# Tuning a nanobody against a bacterial galactosyldiacylglycerol synthase

The starting design was a 113-residue nanobody set against a bacterial galactosyldiacylglycerol synthase, or possibly one domain of it. Every structure and binding outcome here was computed, and none was measured in an assay.

Target: MLVRLYDAETGALIGTLNEVQFRALQEAFEEESAEDQDYYIHRDALHLIQDDTVVALLTQALGDRDEMDIRWEMVSG

Starting nanobody: QVQLVESGGGLVQPGRSLRLSCAASGYSFAFYRMAWYRQAPGKQRELVASIFRNGGADYADSVKGRFTISRDNGKNTVYLQMNSLKPEDTAVYYCNVLGRRYWGQGTQVTVSS

Numbering runs sequentially along each chain, without an antibody scheme. The nanobody's CDR3 lay along the target strand carrying D38 and Y40, while CDR1 and CDR2 met the stretch from E27 to E32. The framework joined in: Y37 rested on target H42, Q44 hydrogen-bonded to D66, L47 lay against D44 and L48, and W103 met Y40.

Each step changed the nanobody and was compared with the parent sequence, the best design up to that point.

## 1. Y32L+L98I+R101N

Y32, in CDR1, had no steady contact. In CDR3, L98 packed on target F29 and L48, while R101 lay on Y40 and formed salt bridges with E67 and D69. The predicted effect on binding was a large reduction. No reliable pose emerged, and blame could not be divided among the substitutions.

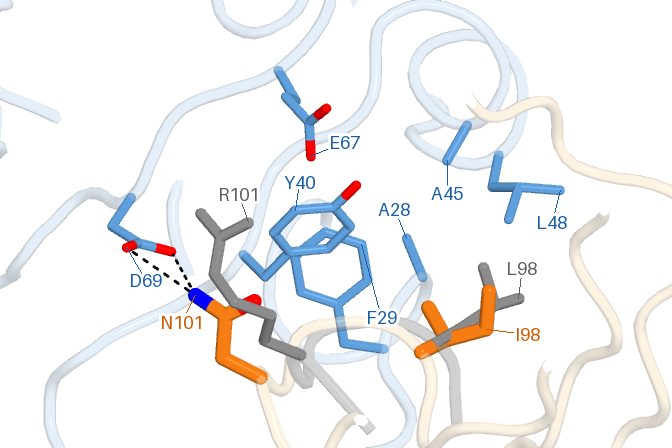
R101N and L98I near target F29, Y40, L48, E67 and D69, with old side chains gray, new ones orange and target residues blue. These views use one predicted model apiece and draw its polar contacts as dashes; only those that persist from model to model count as bonds in the text.

## 2. R33Y+A57T+D58K

R33, in CDR1, hydrogen-bonded to the backbone of target A28 and leaned on L48. In CDR2, A57 had no steady partner and D58 grazed H47 and L48. This variant was predicted to bind far more weakly than the parent. Its placement was uncertain, leaving the cause unresolved.

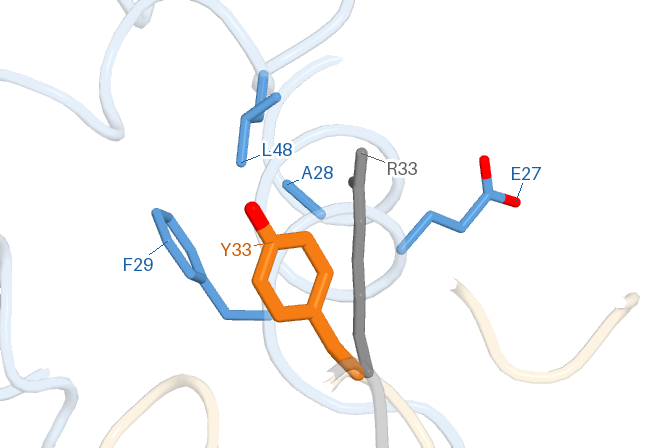
R33Y overlaid on the parent's pose, near target A28, F29 and L48.

## 3. L98N

L98N alone put a polar amide in place of the leucine touching target F29 and L48. The model indicated severely impaired binding, with no dependable pose. Asparagine probably suits this greasy patch poorly, since burying an amide without hydrogen-bond partners is costly.

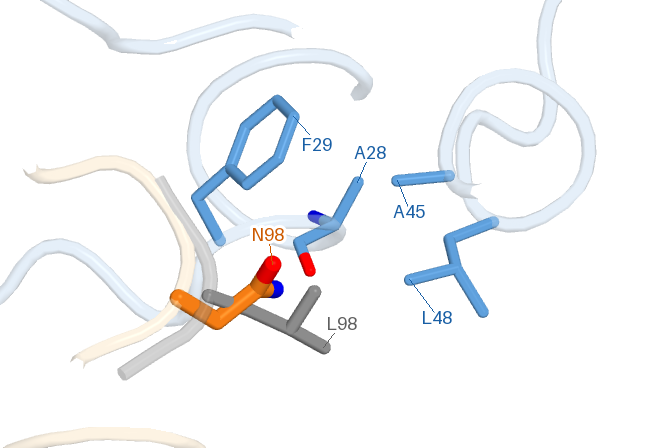
L98N beside target A28, F29, A45 and L48.

## 4. R33V

R33V shortened the side chain that reached target A28 and L48. With valine there, predicted affinity fell sharply. The model could not place the nanobody reliably, so no contacts explain the loss, though valine's branching near the backbone may have been awkward.

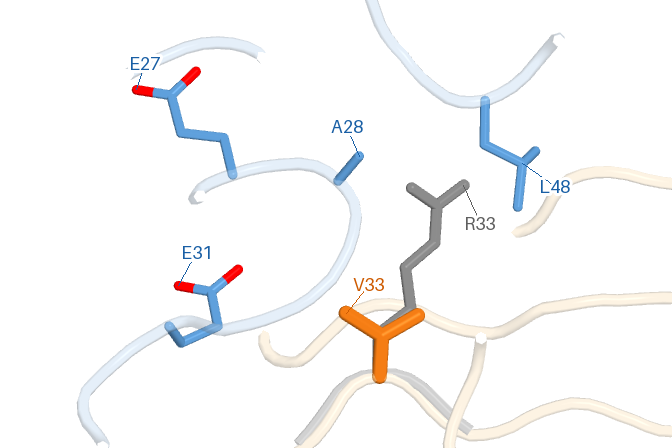
R33V overlaid on the parent's pose, near target E27, A28 and L48.

## 5. L98A

L98A trimmed the leucine against target F29 and L48 to a methyl group. The modelled interaction was badly undermined, and the pose became uncertain. Alanine is nonpolar but presumably too short to fill the space.

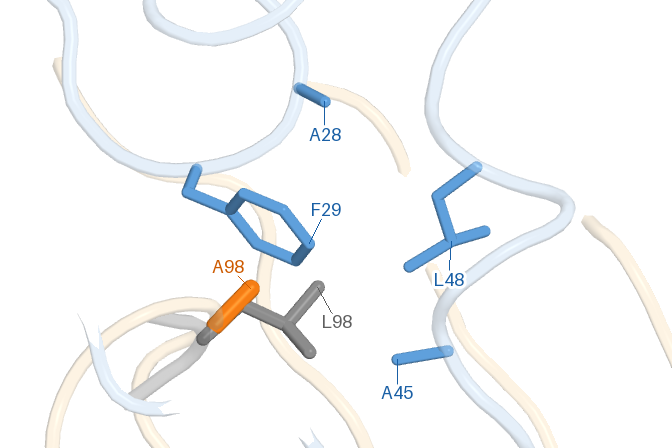
L98A beside target A28, F29, A45 and L48.

## 6. R101F

R101F exchanged the arginine spanning target Y40, E67 and D69 for an aromatic ring. The computed effect on binding was a steep reduction, without a trustworthy pose. A ring might still pack on Y40, but it cannot pair with carboxylates, so the missing charge is a likely cause.

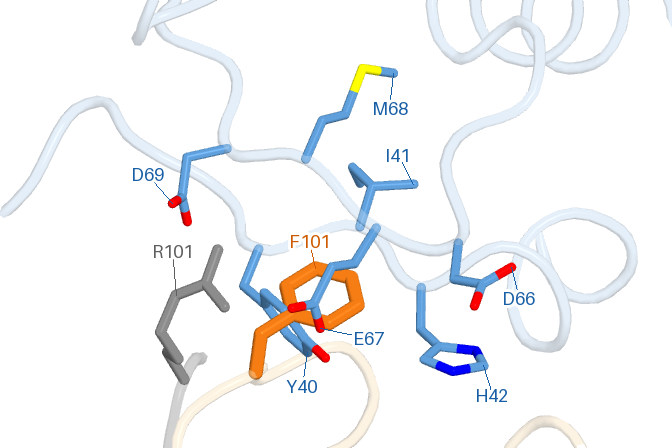
R101F overlaid on the parent's pose, near target Y40, E67 and D69.

## 7. F52Y+D58K+L98Y

In CDR2, F52 brushed target E27 and D58 skimmed H47 and L48; L98 sat on F29 and L48. The variant's predicted hold on the target was far weaker than the parent's. No clear pose formed. A bulky, polar-tipped tyrosine at 98 is a suspect, but it was not tested alone.

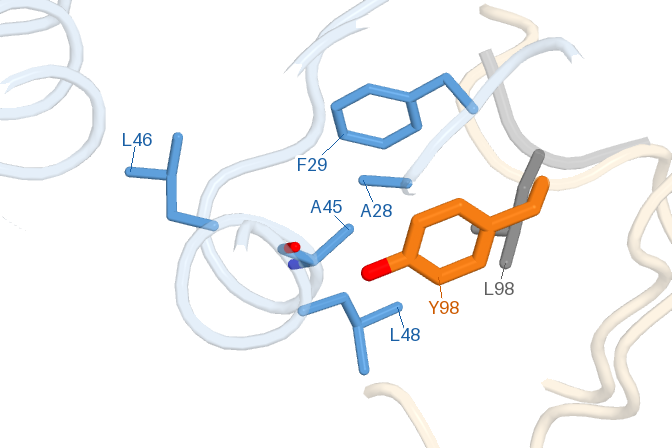
L98Y overlaid on the parent's pose, near target F29, A45 and L48.

## 8. R53F

R53, in CDR2, formed a salt bridge with target E32. With phenylalanine in its place, the model reported impaired binding. The ring packed on E31, and nanobody W103 lost its hydrogen bond to Y40. In this parent, the new packing apparently did not repay the lost salt bridge.

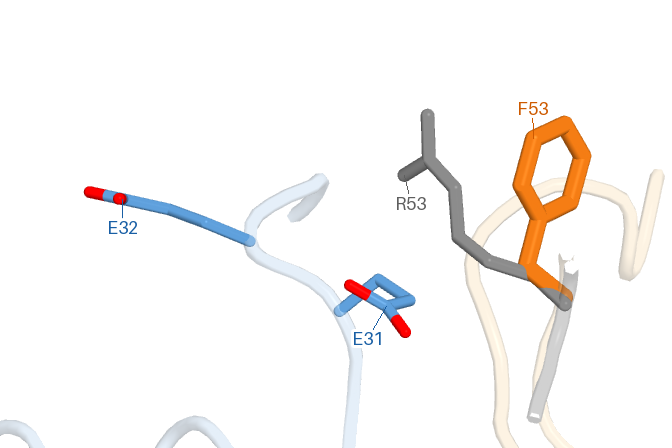
R53F beside target E31 and E32.

## 9. R100Y

R100, in CDR3, hydrogen-bonded to the backbone of target D38. With tyrosine there, affinity was predicted to drop steeply. No convincing pose remained, but this acidic stretch plausibly prefers a flexible, positive side chain.

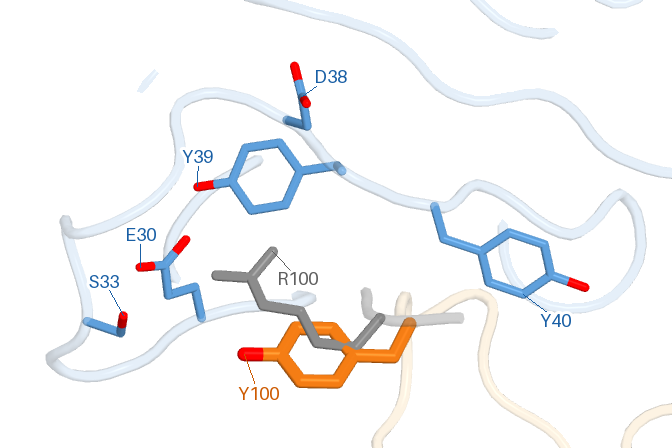
R100Y overlaid on the parent's pose, near target D38, Y39 and Y40.

## 10. G99R

G99, in CDR3, made a backbone-to-backbone hydrogen bond with target Y40. Arginine there undermined the modelled interaction and left the pose in doubt. Such close backbone pairing may accommodate a side chain poorly.

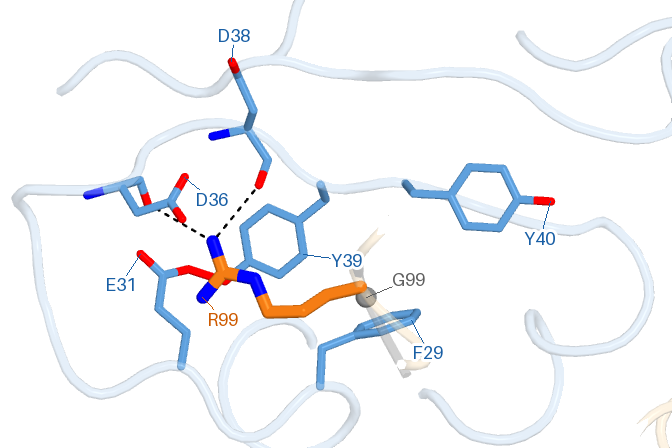
G99R near target F29, D38, Y39 and Y40.

## 11. L98F

L98F enlarged the residue on target F29 and L48 while keeping it nonpolar. The predicted effect was a reduction in binding. The ring reached A28 and A45 as well, but nanobody L47 traded target L48 for A45, and W103 lost its hydrogen bond to Y40. Despite some new contacts elsewhere, the extra bulk seems to have disturbed the fit.

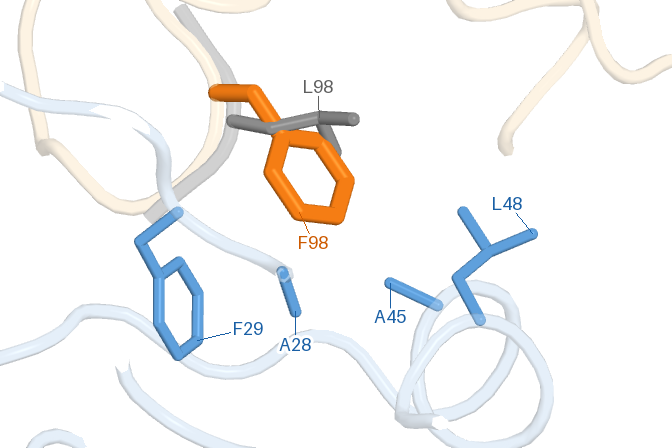
L98F against target A28, F29, A45 and L48.

## 12. R33G

R33G removed the side chain touching target A28 and L48 altogether. This variant was predicted to bind more strongly and became the parent sequence.

Glycine had no steady contact itself, but nanobody Y32 now packed on target E30, F52 on L48, and L47 on A45 instead of L48. W103 lost its hydrogen bond to Y40 here too, so that bond was evidently dispensable. Glycine's small size or flexibility probably let its neighbours settle onto the target in a way valine could not.

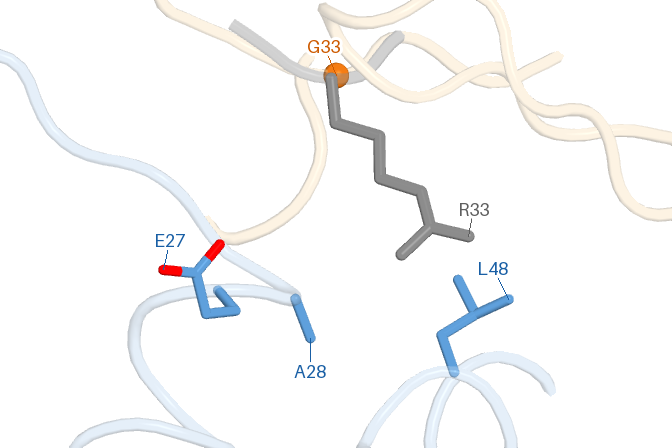
R33G near target E27, A28 and L48.

## 13. D58S+L98E+G99Y

In the new parent, D58 hydrogen-bonded to target H47 and packed on H47 and L48. L98 touched L48, and G99 paired with Y40. The model pointed to heavily impaired binding and gave no reliable pose. A charge in the nonpolar patch or a ring at 99 could each have contributed.

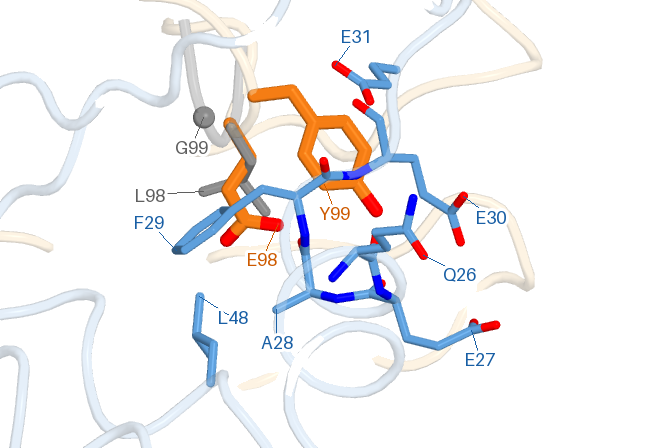
G99Y and L98E overlaid on the parent's pose, near target A28, F29, E30 and L48.

## 14. R53Y

By now R53 had lost its salt bridge and only grazed target E30. With tyrosine there, predicted affinity rose, and R53Y was carried forward.

The ring packed on E27, E30 and E31, whose side chains offer nonpolar stems beneath their charged tips. Nanobody G33 gained a backbone hydrogen bond with target F29, and L98 regained F29, though D58 stopped packing on H47. Unlike in step 8, the ring displaced an arginine that was doing little, which may explain the different outcome.

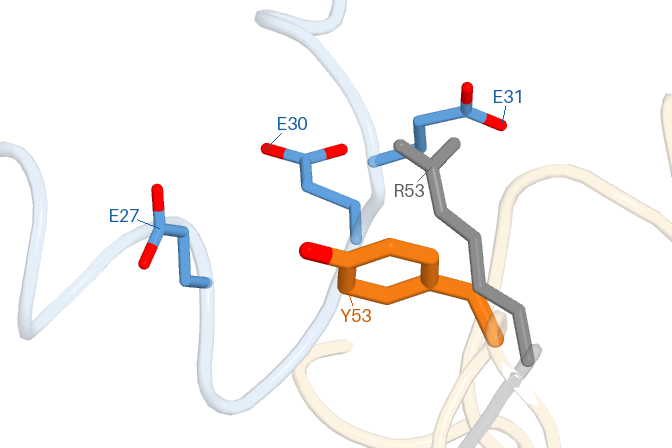
R53Y against target E27, E30 and E31.

## 15. F31L+D58R+R100K

F31, in CDR1, shared a backbone hydrogen bond with target E31. D58 bonded to H47 and touched L48, while R100 bonded to the D38 backbone and packed on Y39. Together the substitutions reinforced the modelled interaction, and all three entered the parent sequence.

L31 kept the backbone bond and added packing on A34. R58 stayed on L48 but lost H47. K100 kept D38, left Y39 and formed a salt bridge with D36, while nanobody Y32 gained contact with A34 and a hydrogen bond to D36. Better engagement around A34 and D36 is a plausible reason, though no single substitution can be credited.

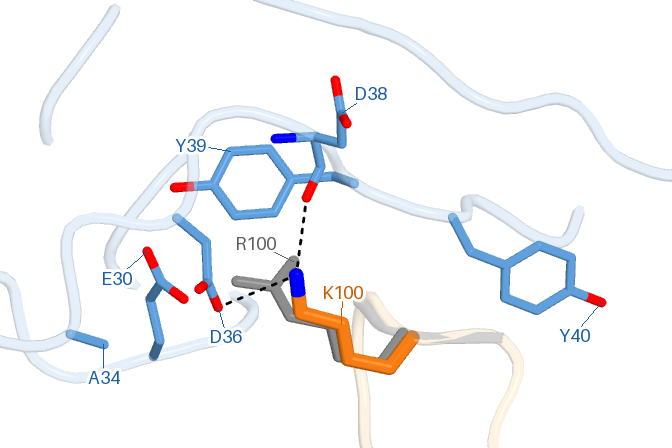
R100K near target A34, D36, D38 and Y39.

## 16. G33D+F52I+G99S

G33 and G99 paired with the backbones of target F29 and Y40, respectively, and F52 packed on L48. The predicted effect was a large loss of binding, with no secure pose. Adding side chains at both glycines may have hindered the close approach, although F52I could also have mattered.

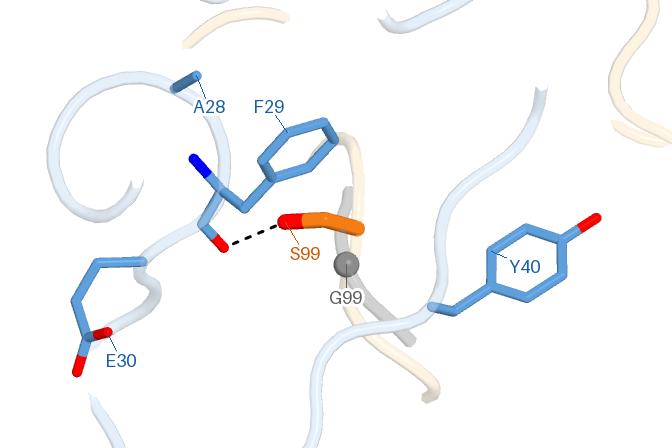
G99S near target F29, E30 and Y40.

## 17. G99F

G99F placed a ring on the residue paired with target Y40. The variant was predicted to bind far more weakly than the parent.

F99 kept the backbone bond and packed on A28, F29, I41, A45 and L48. However, nanobody L31 lost target E31 and A34, and Y32 lost E30. The ring probably pushed CDR1 out of place, a cost that new contacts elsewhere did not offset.

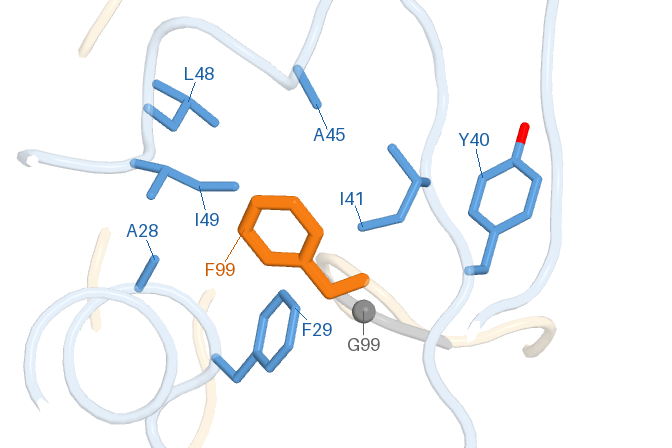
G99F among target A28, F29, Y40, I41, A45 and L48.

## 18. Y53F

Y53 packed on target E27, E30 and E31, and by now also hydrogen-bonded to E27. Without its hydroxyl, predicted binding was about unchanged, and the parent was retained. F53 kept the packing, suggesting that the ring mattered more than the hydrogen bond.

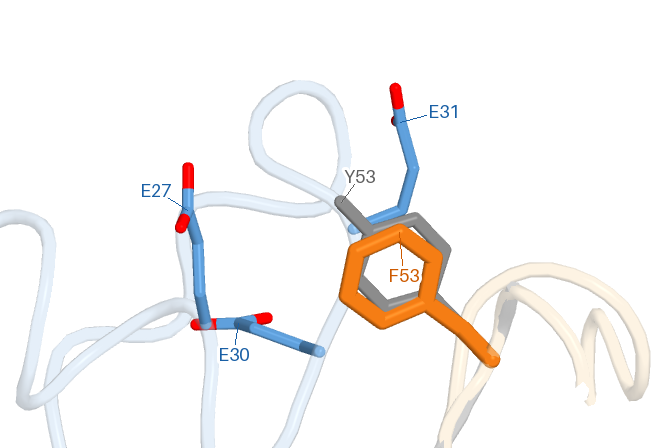
Y53F against target E27, E30 and E31.

## What this target wants from a binder

The best design came from step 15 and carried F31L+R33G+R53Y+D58R+R100K. It was predicted to bind far better than the start, with a confidently modelled interface.

Final nanobody: QVQLVESGGGLVQPGRSLRLSCAASGYSFALYGMAWYRQAPGKQRELVASIFYNGGARYADSVKGRFTISRDNGKNTVYLQMNSLKPEDTAVYYCNVLGKRYWGQGTQVTVSS

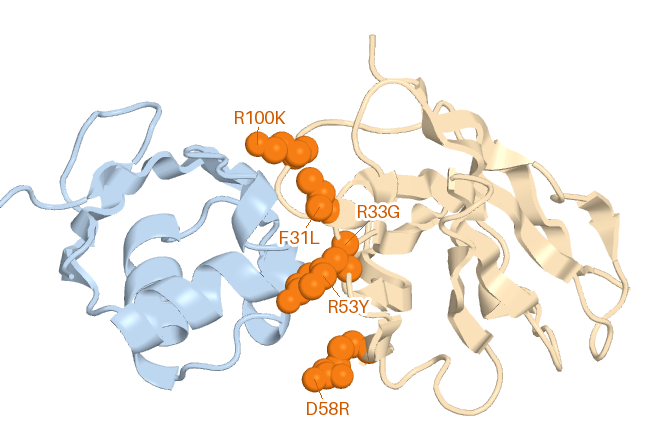
The final complex, with the target pale blue, the nanobody pale orange and the side chains that differ from the start as orange spheres.

The predictions favor glycine at nanobody positions 33 and 99, where the backbone pairs with target F29 and Y40. Between those target contacts, the nonpolar patch of F29 and L48 is best served by leucine at 98. They also favor positive side chains at 100 and 101, with lysine facing target D36 and D38 and arginine spanning Y40, E67 and D69. With glycine at 33, an aromatic ring at 53 suits E27, E30 and E31, and its hydroxyl appears optional.

Nanobody L31 and Y32 cover the area around target A34, while F52 and R58 rest on L48, though none was changed alone. The framework contacts of Y37, Q44, L47 and W103 complete the interface, and these positions were never varied.

The predictions argue against side chains at 99, valine at 33, smaller, polar or bulkier residues at 98, and neutral rings at 100 or 101. Extra contacts alone were a poor guide: phenylalanine at 98 or 99 touched more of the target, yet lowered predicted binding.